# Fitting a nanobody to a Segetibacter methyltransferase domain

The surface covered by this binder was largely hydrophobic: a helix rich in phenylalanine, the neighbouring strands and a stretch near the C-terminus, with polar loops at the margins. It belonged to the methyltransferase FkbM domain-containing protein from Segetibacter aerophilus, and the binder was a 116-residue nanobody (VHH). All structures and binding effects described here were computed, and none were measured.

Target sequence: MKIIDAGGNIGGTSIFFHNIFPGAKFIIVEPDNGNFDVLQKNIKQNNFGSYKLIKGGLWSKCCYLKIDRDFRDKNDWSVQVVESEKPTDLLGYDIAGLMKLGNFDTIDILKIDIEGAEKKVFDDFNSVSAFLSKTRFIAIEIHDEYNCREQINDCLLQNNFIFFTAGELTIGANKSLVFNVQSFLPANASNEFV

Starting nanobody: QVQLQESGGGLVQAGGSLRLSCAASGNTLIGYVLGWYRQAPGKEREFVAGIFLRLTNYADSVKGRFTISRDNAKNTVYLQMNSLKPEDTAVYYCAAGDLARDPVYWGQGTQVTVSS

Here is the predicted structure of the unmutated complex.
């Protein structure tokens, strides 16, 4: 089993998957220095057999990223990640690049929680279709303040995913790769299904 | 916040069967990584079985005897335990991992005692 945990934080999600699927192979991506240091320690302490830890952000392409701060957001402050034309300490990776780094030809579970960068990741249909066609299950937190839910849902629909919302997550299964997906629907399935 | 409550434990003779249930309240379990763990006296808590969507896994010691399943309509996860052995005697815990925020939710546990 091949798992990508984008926005791995301190490793909690990956540890839960490892406890359930101890033979799974992991690619874990985390941009924050403090979180990444804790992540490394947690992964080592839990004896992961096969993993790749990547300090960086998930993005639409391999590039340099930078943080753009804006004090006028209605939160205390807001942080945007944007592309940088100059080298920076924050590297961006696309899913294809992560798959090459981890030697993945397919993805069984794609977990995405990247604080708004999902809008950019899903902006290019061809790039998205390339990785979604190889993905069995997706679990993505869509940050609605970036107005990207309809776009992401459309990408999932066009790539033959059935999906529903569960708390803060959109959970999807690839109908081309997963048998009897209807058995996973909640009793009151979201109107986001086709 | 998810709250988990196990039930279905008890005393059973070797070779018997039990079905454990774990009912959830406060949120749906569908987006969670779900597991059954057990702890025998004087031992560490060990993994028994887990489920995420259609993906299941079992500890080698229970494979072929135990089956994890869930009912999304009842917001409940089950552990069917067949061909029970005295070494299966333990407190069984249900656990749920929240993929969005990284906390683990644990039930209070249910005692399973298998007599020879």
């Amino acid at each position: 089993m091949k798992i990508i945990d984008a926005g791995g934080n301190i490793g909690g999600t990956s540890i839960f998957f490892h406890n359930i699927f101890p033979g799974a192979k992991f690619i874990i991506v985390e941009p924050d220095n403090g979180n990444f240091d804790v992540l490394q320690k947690n992964i080592k302490q839990n004896n992961f057999g096969s993993y790749k830890l990547i300090k960086g952000g998930l993005w639409s392409k391999c590039c340099y990223l930078k943080i753009d701060r804006d004090f006028r957001d209605k939160n205390d402050w807001s942080v945007q990640v944007v592309e940088s034309e100059k080298p920076t300490d924050l590297l961006g990776y696309d899913i294809a690049g992560l798959m090459k780094l981890g030697n993945f030809d397919t993805i069984d579970i794609l977990k995405i929680d990247i604080e708004g960068a999902e809008k950019k990741v899903f902006d290019d249909f061809n790039s998205v279709s390339a990785f979604l066609s190889k993905t069995r299950f997706i679990a993505i937190e869509i940050h609605d303040e970036y107005n990207c839910r309809e776009q992401i849902n459309d990408c999932l629909l066009q790539n033959n995913f059935i999906f529903f919302t569960a708390g803060e997550l959109t959970i999807g299964a690839n109908k081309s790769l997963v048998f009897n997906v209807q058995s996973f629907l909640p009793a009151n399935a979201s109107n986001e299904f086709v | 916040q998810v709250q988990l409550q196990e039930s279905g434990g008890g005393l059973v003779q070797a070779g018997g069967s039990l079905r454990l249930s774990c009912a959830a309240s406060g949120n749906t379990l569908i987006g969670y990584v779900l597991g059954w763990y057990r702890q025998a006296p004087g031992k560490e808590r060990e993994f028994v079985a887990g489920i995420f969507l259609r993906l299941t896994n079992y500890a080698d010691s229970v494979k072929g005897r135990f089956t994890i399943s869930r009912d999304n309509a009842k917001n409940t996860v089950y552990l069917q335990m067949n061909s029970l052995k005295p070494e299966d005697t333990a407190v069984y815990y249900c656990a749920a991992g929240d993929l969005a925020r990284d906390p683990v939710y644990w039930g209070q546990g249910t005692q399973v005692t298998v007599s020879s």

Residues are numbered sequentially along each chain, not by an antibody scheme. Each candidate was made from the best design so far, the incumbent, and compared with it. All replacements were in the nanobody.

## 1. G35D

With G35D, predicted affinity for the target fell sharply. The CDR1 glycine had only grazed target I20, and with aspartate there the nanobody could not be placed with confidence. A charge beside a hydrophobic residue may have been costly, or there may have been no room for a side chain. The starting design stayed.

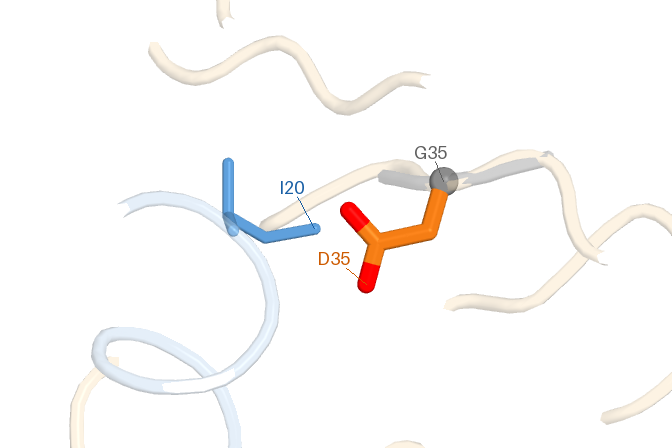
G35D near target I20, with the variant laid onto the earlier design's pose, the old side chain in gray, the new one in orange and the target in blue. Each close-up shows one of several predicted models, with close polar atoms joined by dashes; the discussion ignores those that don't recur across predictions.

## 2. P103K

Against the incumbent, the P103K variant won on predicted affinity by a wide margin. The CDR3 proline had made no steady target contact, while lysine brushed target F16, and the nanobody's framework F47 gained contact with target N19. These small changes hardly explained the gain; removing proline's backbone restraint may have let the loop settle better. P103K was carried forward.

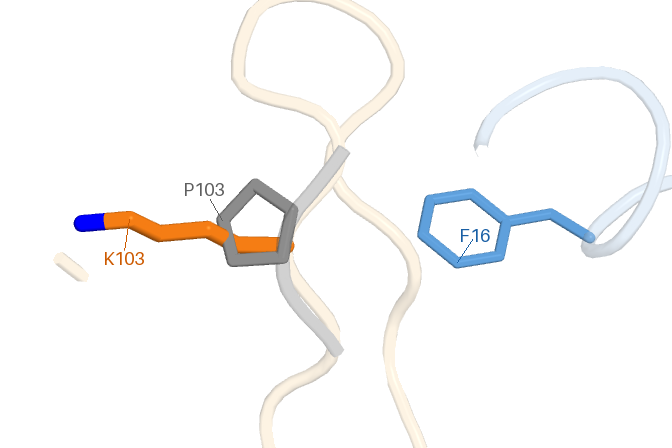
P103K beside target F16.

## 3. L34Y

Next came L34Y, and the result was modelled as a far looser binder than the incumbent. Leucine and tyrosine alike made only marginal contact with target I20, but in CDR3, L99 lost its backbone hydrogen bond to target T13. The bulkier ring at this CDR1 position probably disturbed the nanobody's own packing and shifted the loop. Leucine was retained.

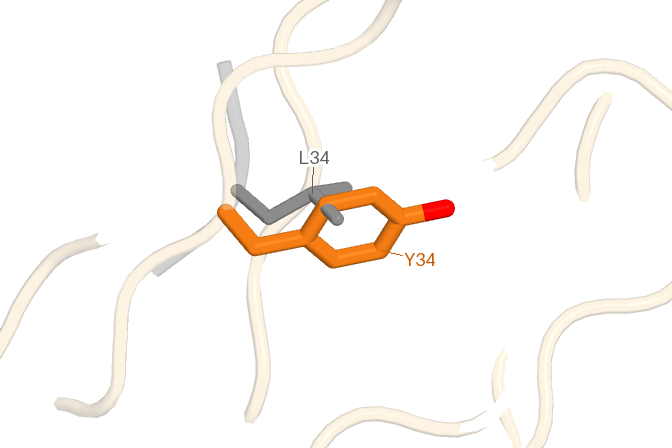
L34Y, with no target residue close enough to be drawn.

## 4. L55R

With L55R, affinity was expected to decrease. The CDR2 leucine had nestled among target M1, F21, I109 and F137. Arginine kept M1 and F21 and formed a salt bridge with target D108, but gave up I109 and F137.

Contacts shifted elsewhere too: nanobody Y37 gained a hydrogen bond to target N19, for example, while L53 left target I171 and N72 lost its bond to the target F184 backbone. The new polar contacts apparently did not repay the lost hydrophobic fit, and the incumbent stood.

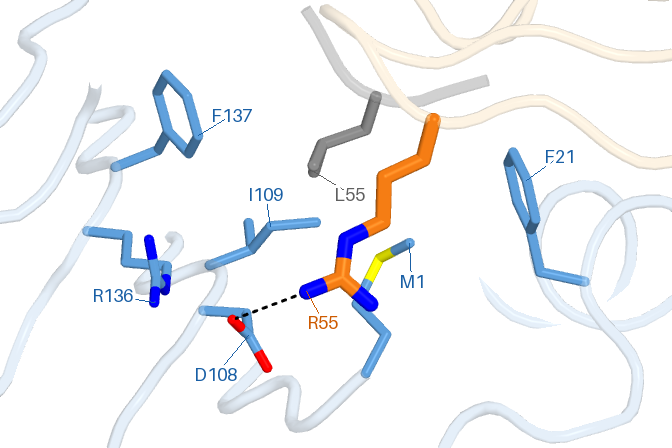
L55R among target M1, F21, D108, I109, R136 and F137.

## 5. G31W

The G31W variant lost heavily to the incumbent on computed affinity. In CDR1, tryptophan pressed against target A166 and I171, which glycine had scarcely reached. However, nanobody N72 lost its hydrogen bond to the target F184 backbone, and L99 lost both its packing and its backbone bond with target T13. The added bulk seemed to displace the binder from contacts elsewhere, and glycine stayed.

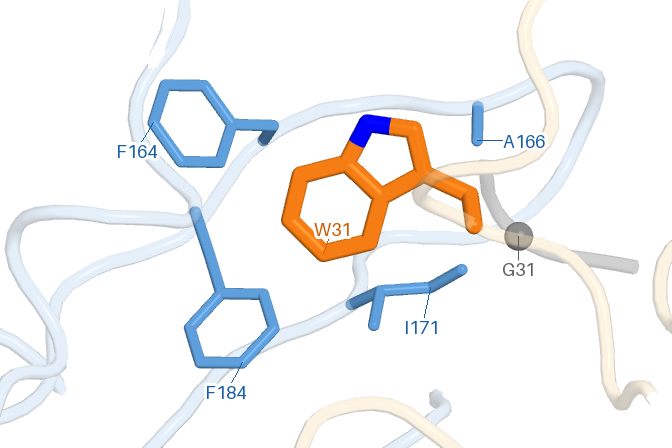
G31W near target F164, A166, I171 and F184.

## 6. I51M and D98S

I51M and D98S were evaluated together, giving a looser predicted binder than the incumbent. In CDR2, methionine added a faint contact with target F21 to isoleucine's faint one with I20. In CDR3, serine lost aspartate's slight contact with target F16. Nanobody F47 also left target N19, and L99 again lost its hold on target T13. Neither replacement could be blamed alone, and both were dropped.

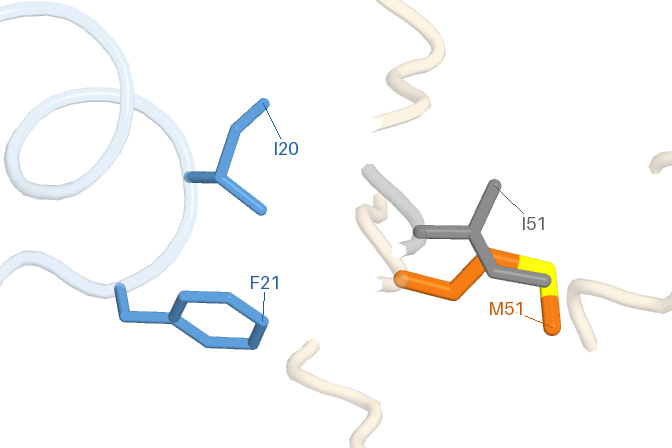
I51M beside target I20 and F21.

## 7. D102E

With D102E, predicted affinity rose substantially. The CDR3 aspartate had rested against target G12 and hydrogen-bonded to both the side chain and backbone of T13. Glutamate kept all of this and also reached target N9, adding packing and a hydrogen bond.

The extra methylene probably seated the carboxylate better among the polar groups at the start of the helix. That apparently outweighed approaching the like charge of target D5 and losing the contact between nanobody F47 and target N19. This candidate became the incumbent.

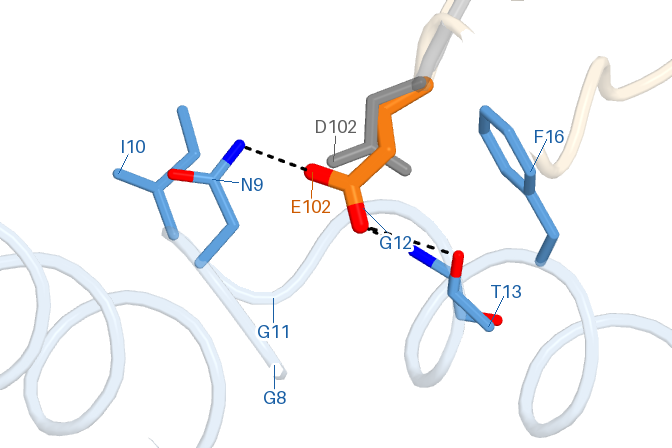
D102E beside target G8 through T13, and F16.

## 8. F52L

Against the incumbent, F52L lost badly on modelled affinity. The CDR2 phenylalanine had lain against target F17 and I109, whereas the leucine variant yielded no reliable binding arrangement. Hydrophobicity alone seemed insufficient here, suggesting a need for the size or flat face of an aromatic ring. Phenylalanine was kept.

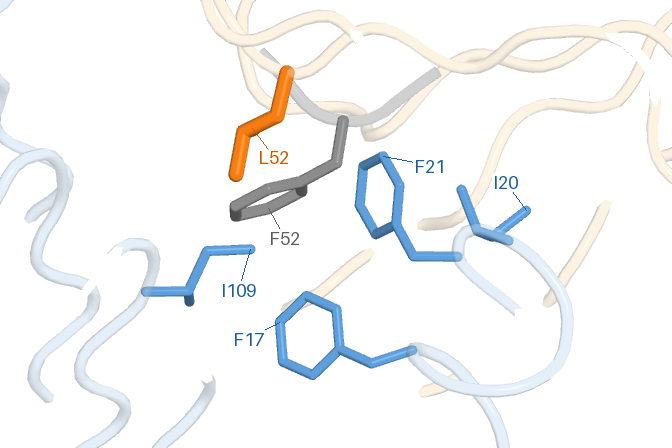
F52L near target F17, I20, F21 and I109.

## 9. G31K and G97A

The pairing of G31K with G97A produced a much looser predicted binder. Lysine leaned on target A166, where glycine had only skimmed I171, and the CDR3 alanine firmed up a slight contact with target F16. Nanobody F52 gained target F21 and E102 moved clear of target D5, but V33 lost target F16.

Crowding at either former glycine was plausible, and would agree with G31W, though the pair could not be separated. Neither replacement went forward.

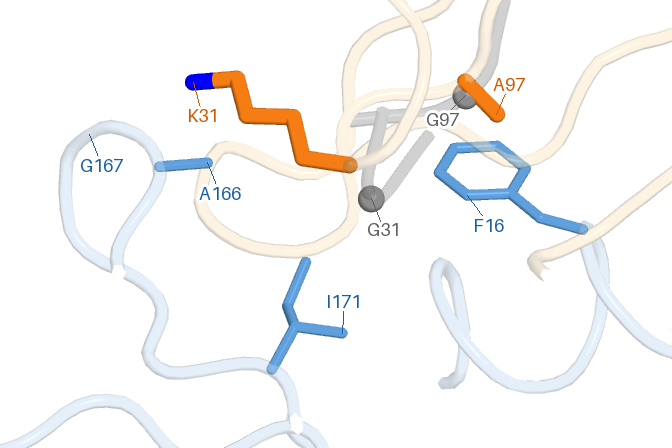
G31K and G97A with target F16, A166, G167 and I171.

## 10. R54T and L99I

With R54T and L99I together, affinity was predicted to increase. In CDR2, threonine preserved arginine's packing against target F137 and F184 but lost its hydrogen bonds to the target backbone at F179 and N180. In CDR3, isoleucine kept leucine's backbone bonds to target T13 and K111 and its contacts with T13, F17 and L169, while adding packing against K111.

Nanobody N72 also gained a bond to the target L185 backbone, and E102 no longer sat near target D5. The credit could not be divided, but arginine's hydrogen bonds appeared dispensable in this combination. Both replacements entered the incumbent.

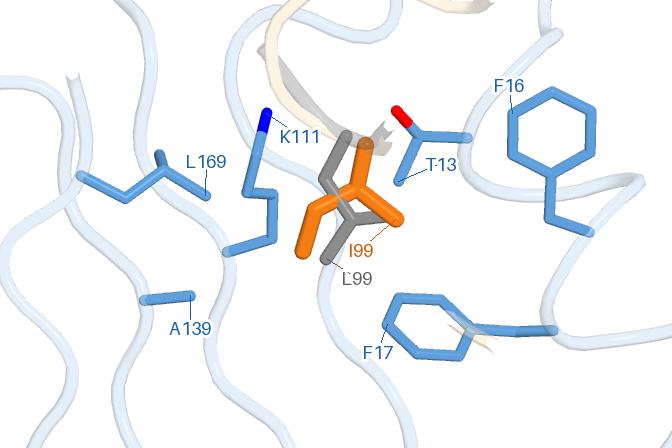
L99I among target T13, F16, F17, K111, A139 and L169.

## 11. F52Y

The F52Y variant roughly tied with the incumbent on computed affinity. Tyrosine met target F17, F21 and I109 just as phenylalanine had, and its hydroxyl found no evident partner. Alongside F52L, this suggested that the ring was what mattered. The incumbent was unchanged.

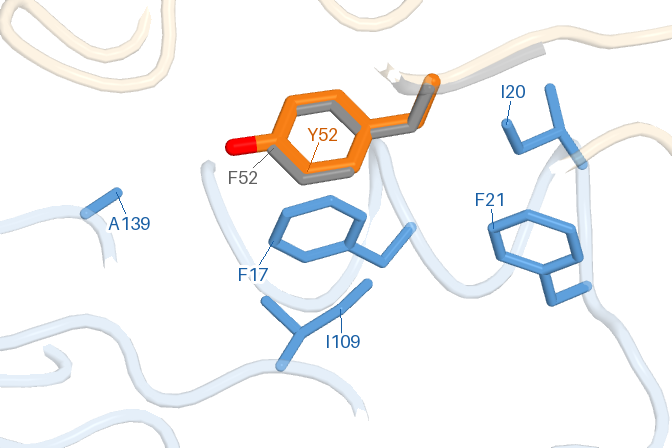
F52Y among target F17, I20, F21, I109 and A139.

## 12. R101H

R101H came next, and was modelled as about as tight a binder as the incumbent. In CDR3, arginine's salt bridge with target E168 gave way to a hydrogen bond and packing from histidine, while nanobody E102 lost a hydrogen bond to target T13. Either way of engaging E168 seemed adequate, and arginine remained.

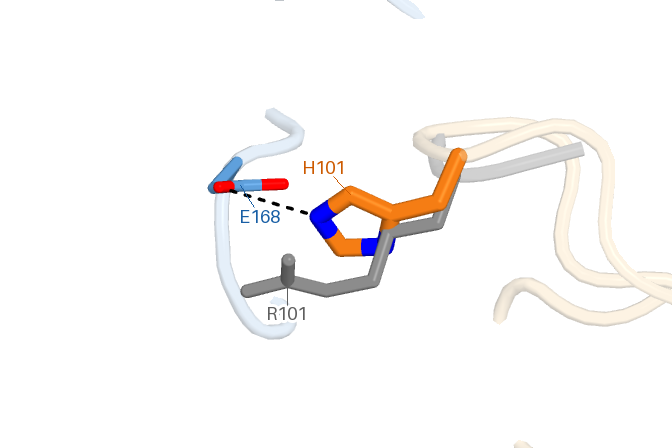
R101H beside target E168.

## 13. D98N

With D98N, predicted affinity stayed about level. Asparagine, like aspartate, only grazed target F16, and nanobody E102 picked up a hydrogen bond to the target G12 backbone. The negative charge at position 98 apparently mattered little. The replacement was not adopted.

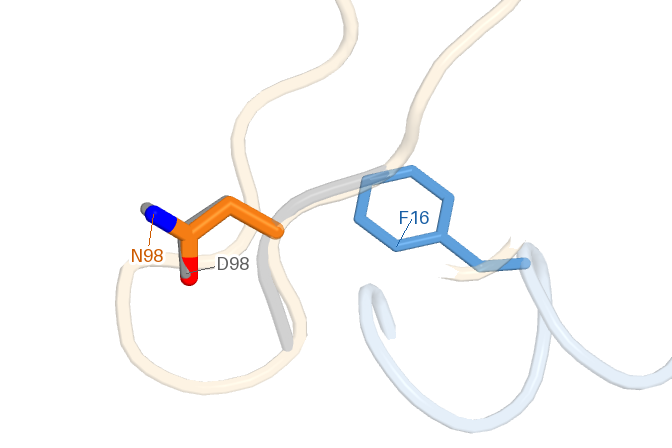
D98N near target F16.

## 14. I30R

Against the incumbent, I30R was roughly even on expected affinity. The CDR1 arginine kept isoleucine's contacts with target F164 and P186, presumably through its aliphatic stem, and added a hydrogen bond to the target F184 backbone. The cost of stripping water from the charged group may have offset that bond. Isoleucine stayed.

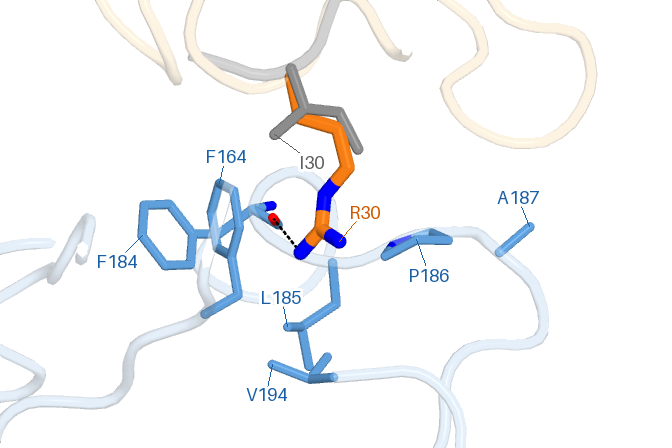
I30R near target F164, F184, L185, P186, A187 and V194.

## 15. T54L and G97I

Evaluated together, T54L and G97I gave a far looser predicted binder. Leucine added target S183 to threonine's contacts with F137 and F184, and isoleucine bore on target F16, which glycine had hardly met. Meanwhile nanobody V33 lost target F16, and I99 lost target F17 and its backbone bond to K111.

Both candidates that enlarged G97 had thus cost V33 its F16 contact. That hinted at crowding, although each carried another replacement. The incumbent stood.

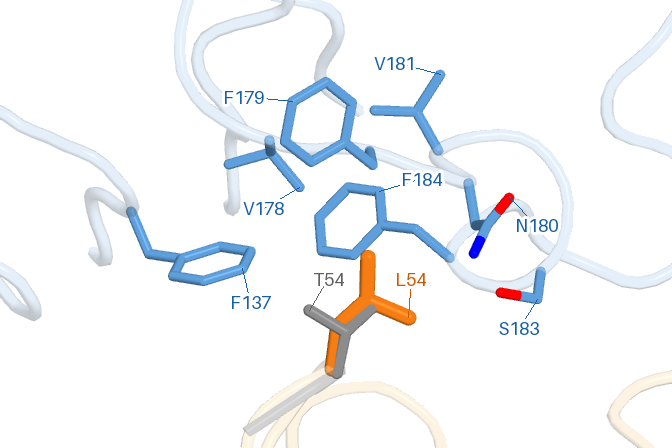
T54L near target F137, V178, F179, N180, V181, S183 and F184.

## The final design

The best design was candidate 10, carrying R54T, L99I, D102E and P103K. It was predicted to bind far better than the starting nanobody, with a confidently modelled interface.

Final nanobody: QVQLQESGGGLVQAGGSLRLSCAASGNTLIGYVLGWYRQAPGKEREFVAGIFLTLTNYADSVKGRFTISRDNAKNTVYLQMNSLKPEDTAVYYCAAGDIAREKVYWGQGTQVTVSS

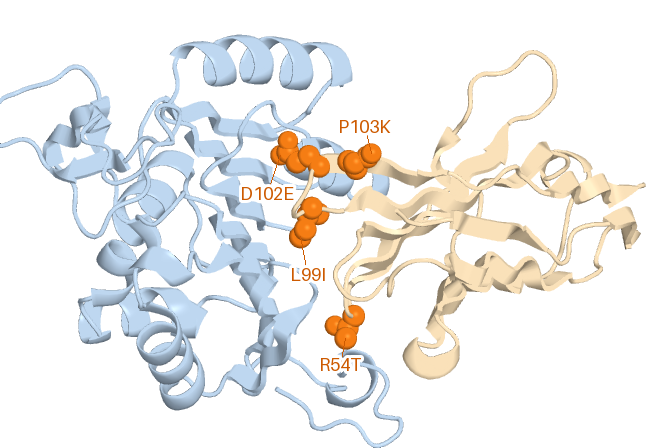
The whole final complex, with the target in pale blue, the binder in pale orange and the side chains that differ from the start as orange spheres.

## What this target wants from a binder

The predictions favored a hydrophobic centre built around CDR2: phenylalanine or tyrosine at 52 against target F17, F21 and I109, with L53 and L55 covering the patch around target F137. Nanobody V33, F47 and V104 lay along the target helix at F16, F17 and I20.

In CDR3, they favored glutamate at 102 to reach target N9 and T13, and lysine over proline at 103. An aliphatic residue at 99 sat against target F17 and L169, with its backbone bonded to T13 and K111. Isoleucine there and threonine at 54 were supported only as a pair. Positions 30, 98 and 101 accepted arginine, asparagine and histidine respectively, without predicted gain.

The predictions argued against aspartate at 35, tyrosine at 34, leucine at 52, arginine at 55 and tryptophan at 31. Enlarging G97 also looked risky, though it was never tested alone. New local contacts tended to be a poor trade when they unsettled the hydrophobic centre or the hold of CDR3 on target T13 and K111.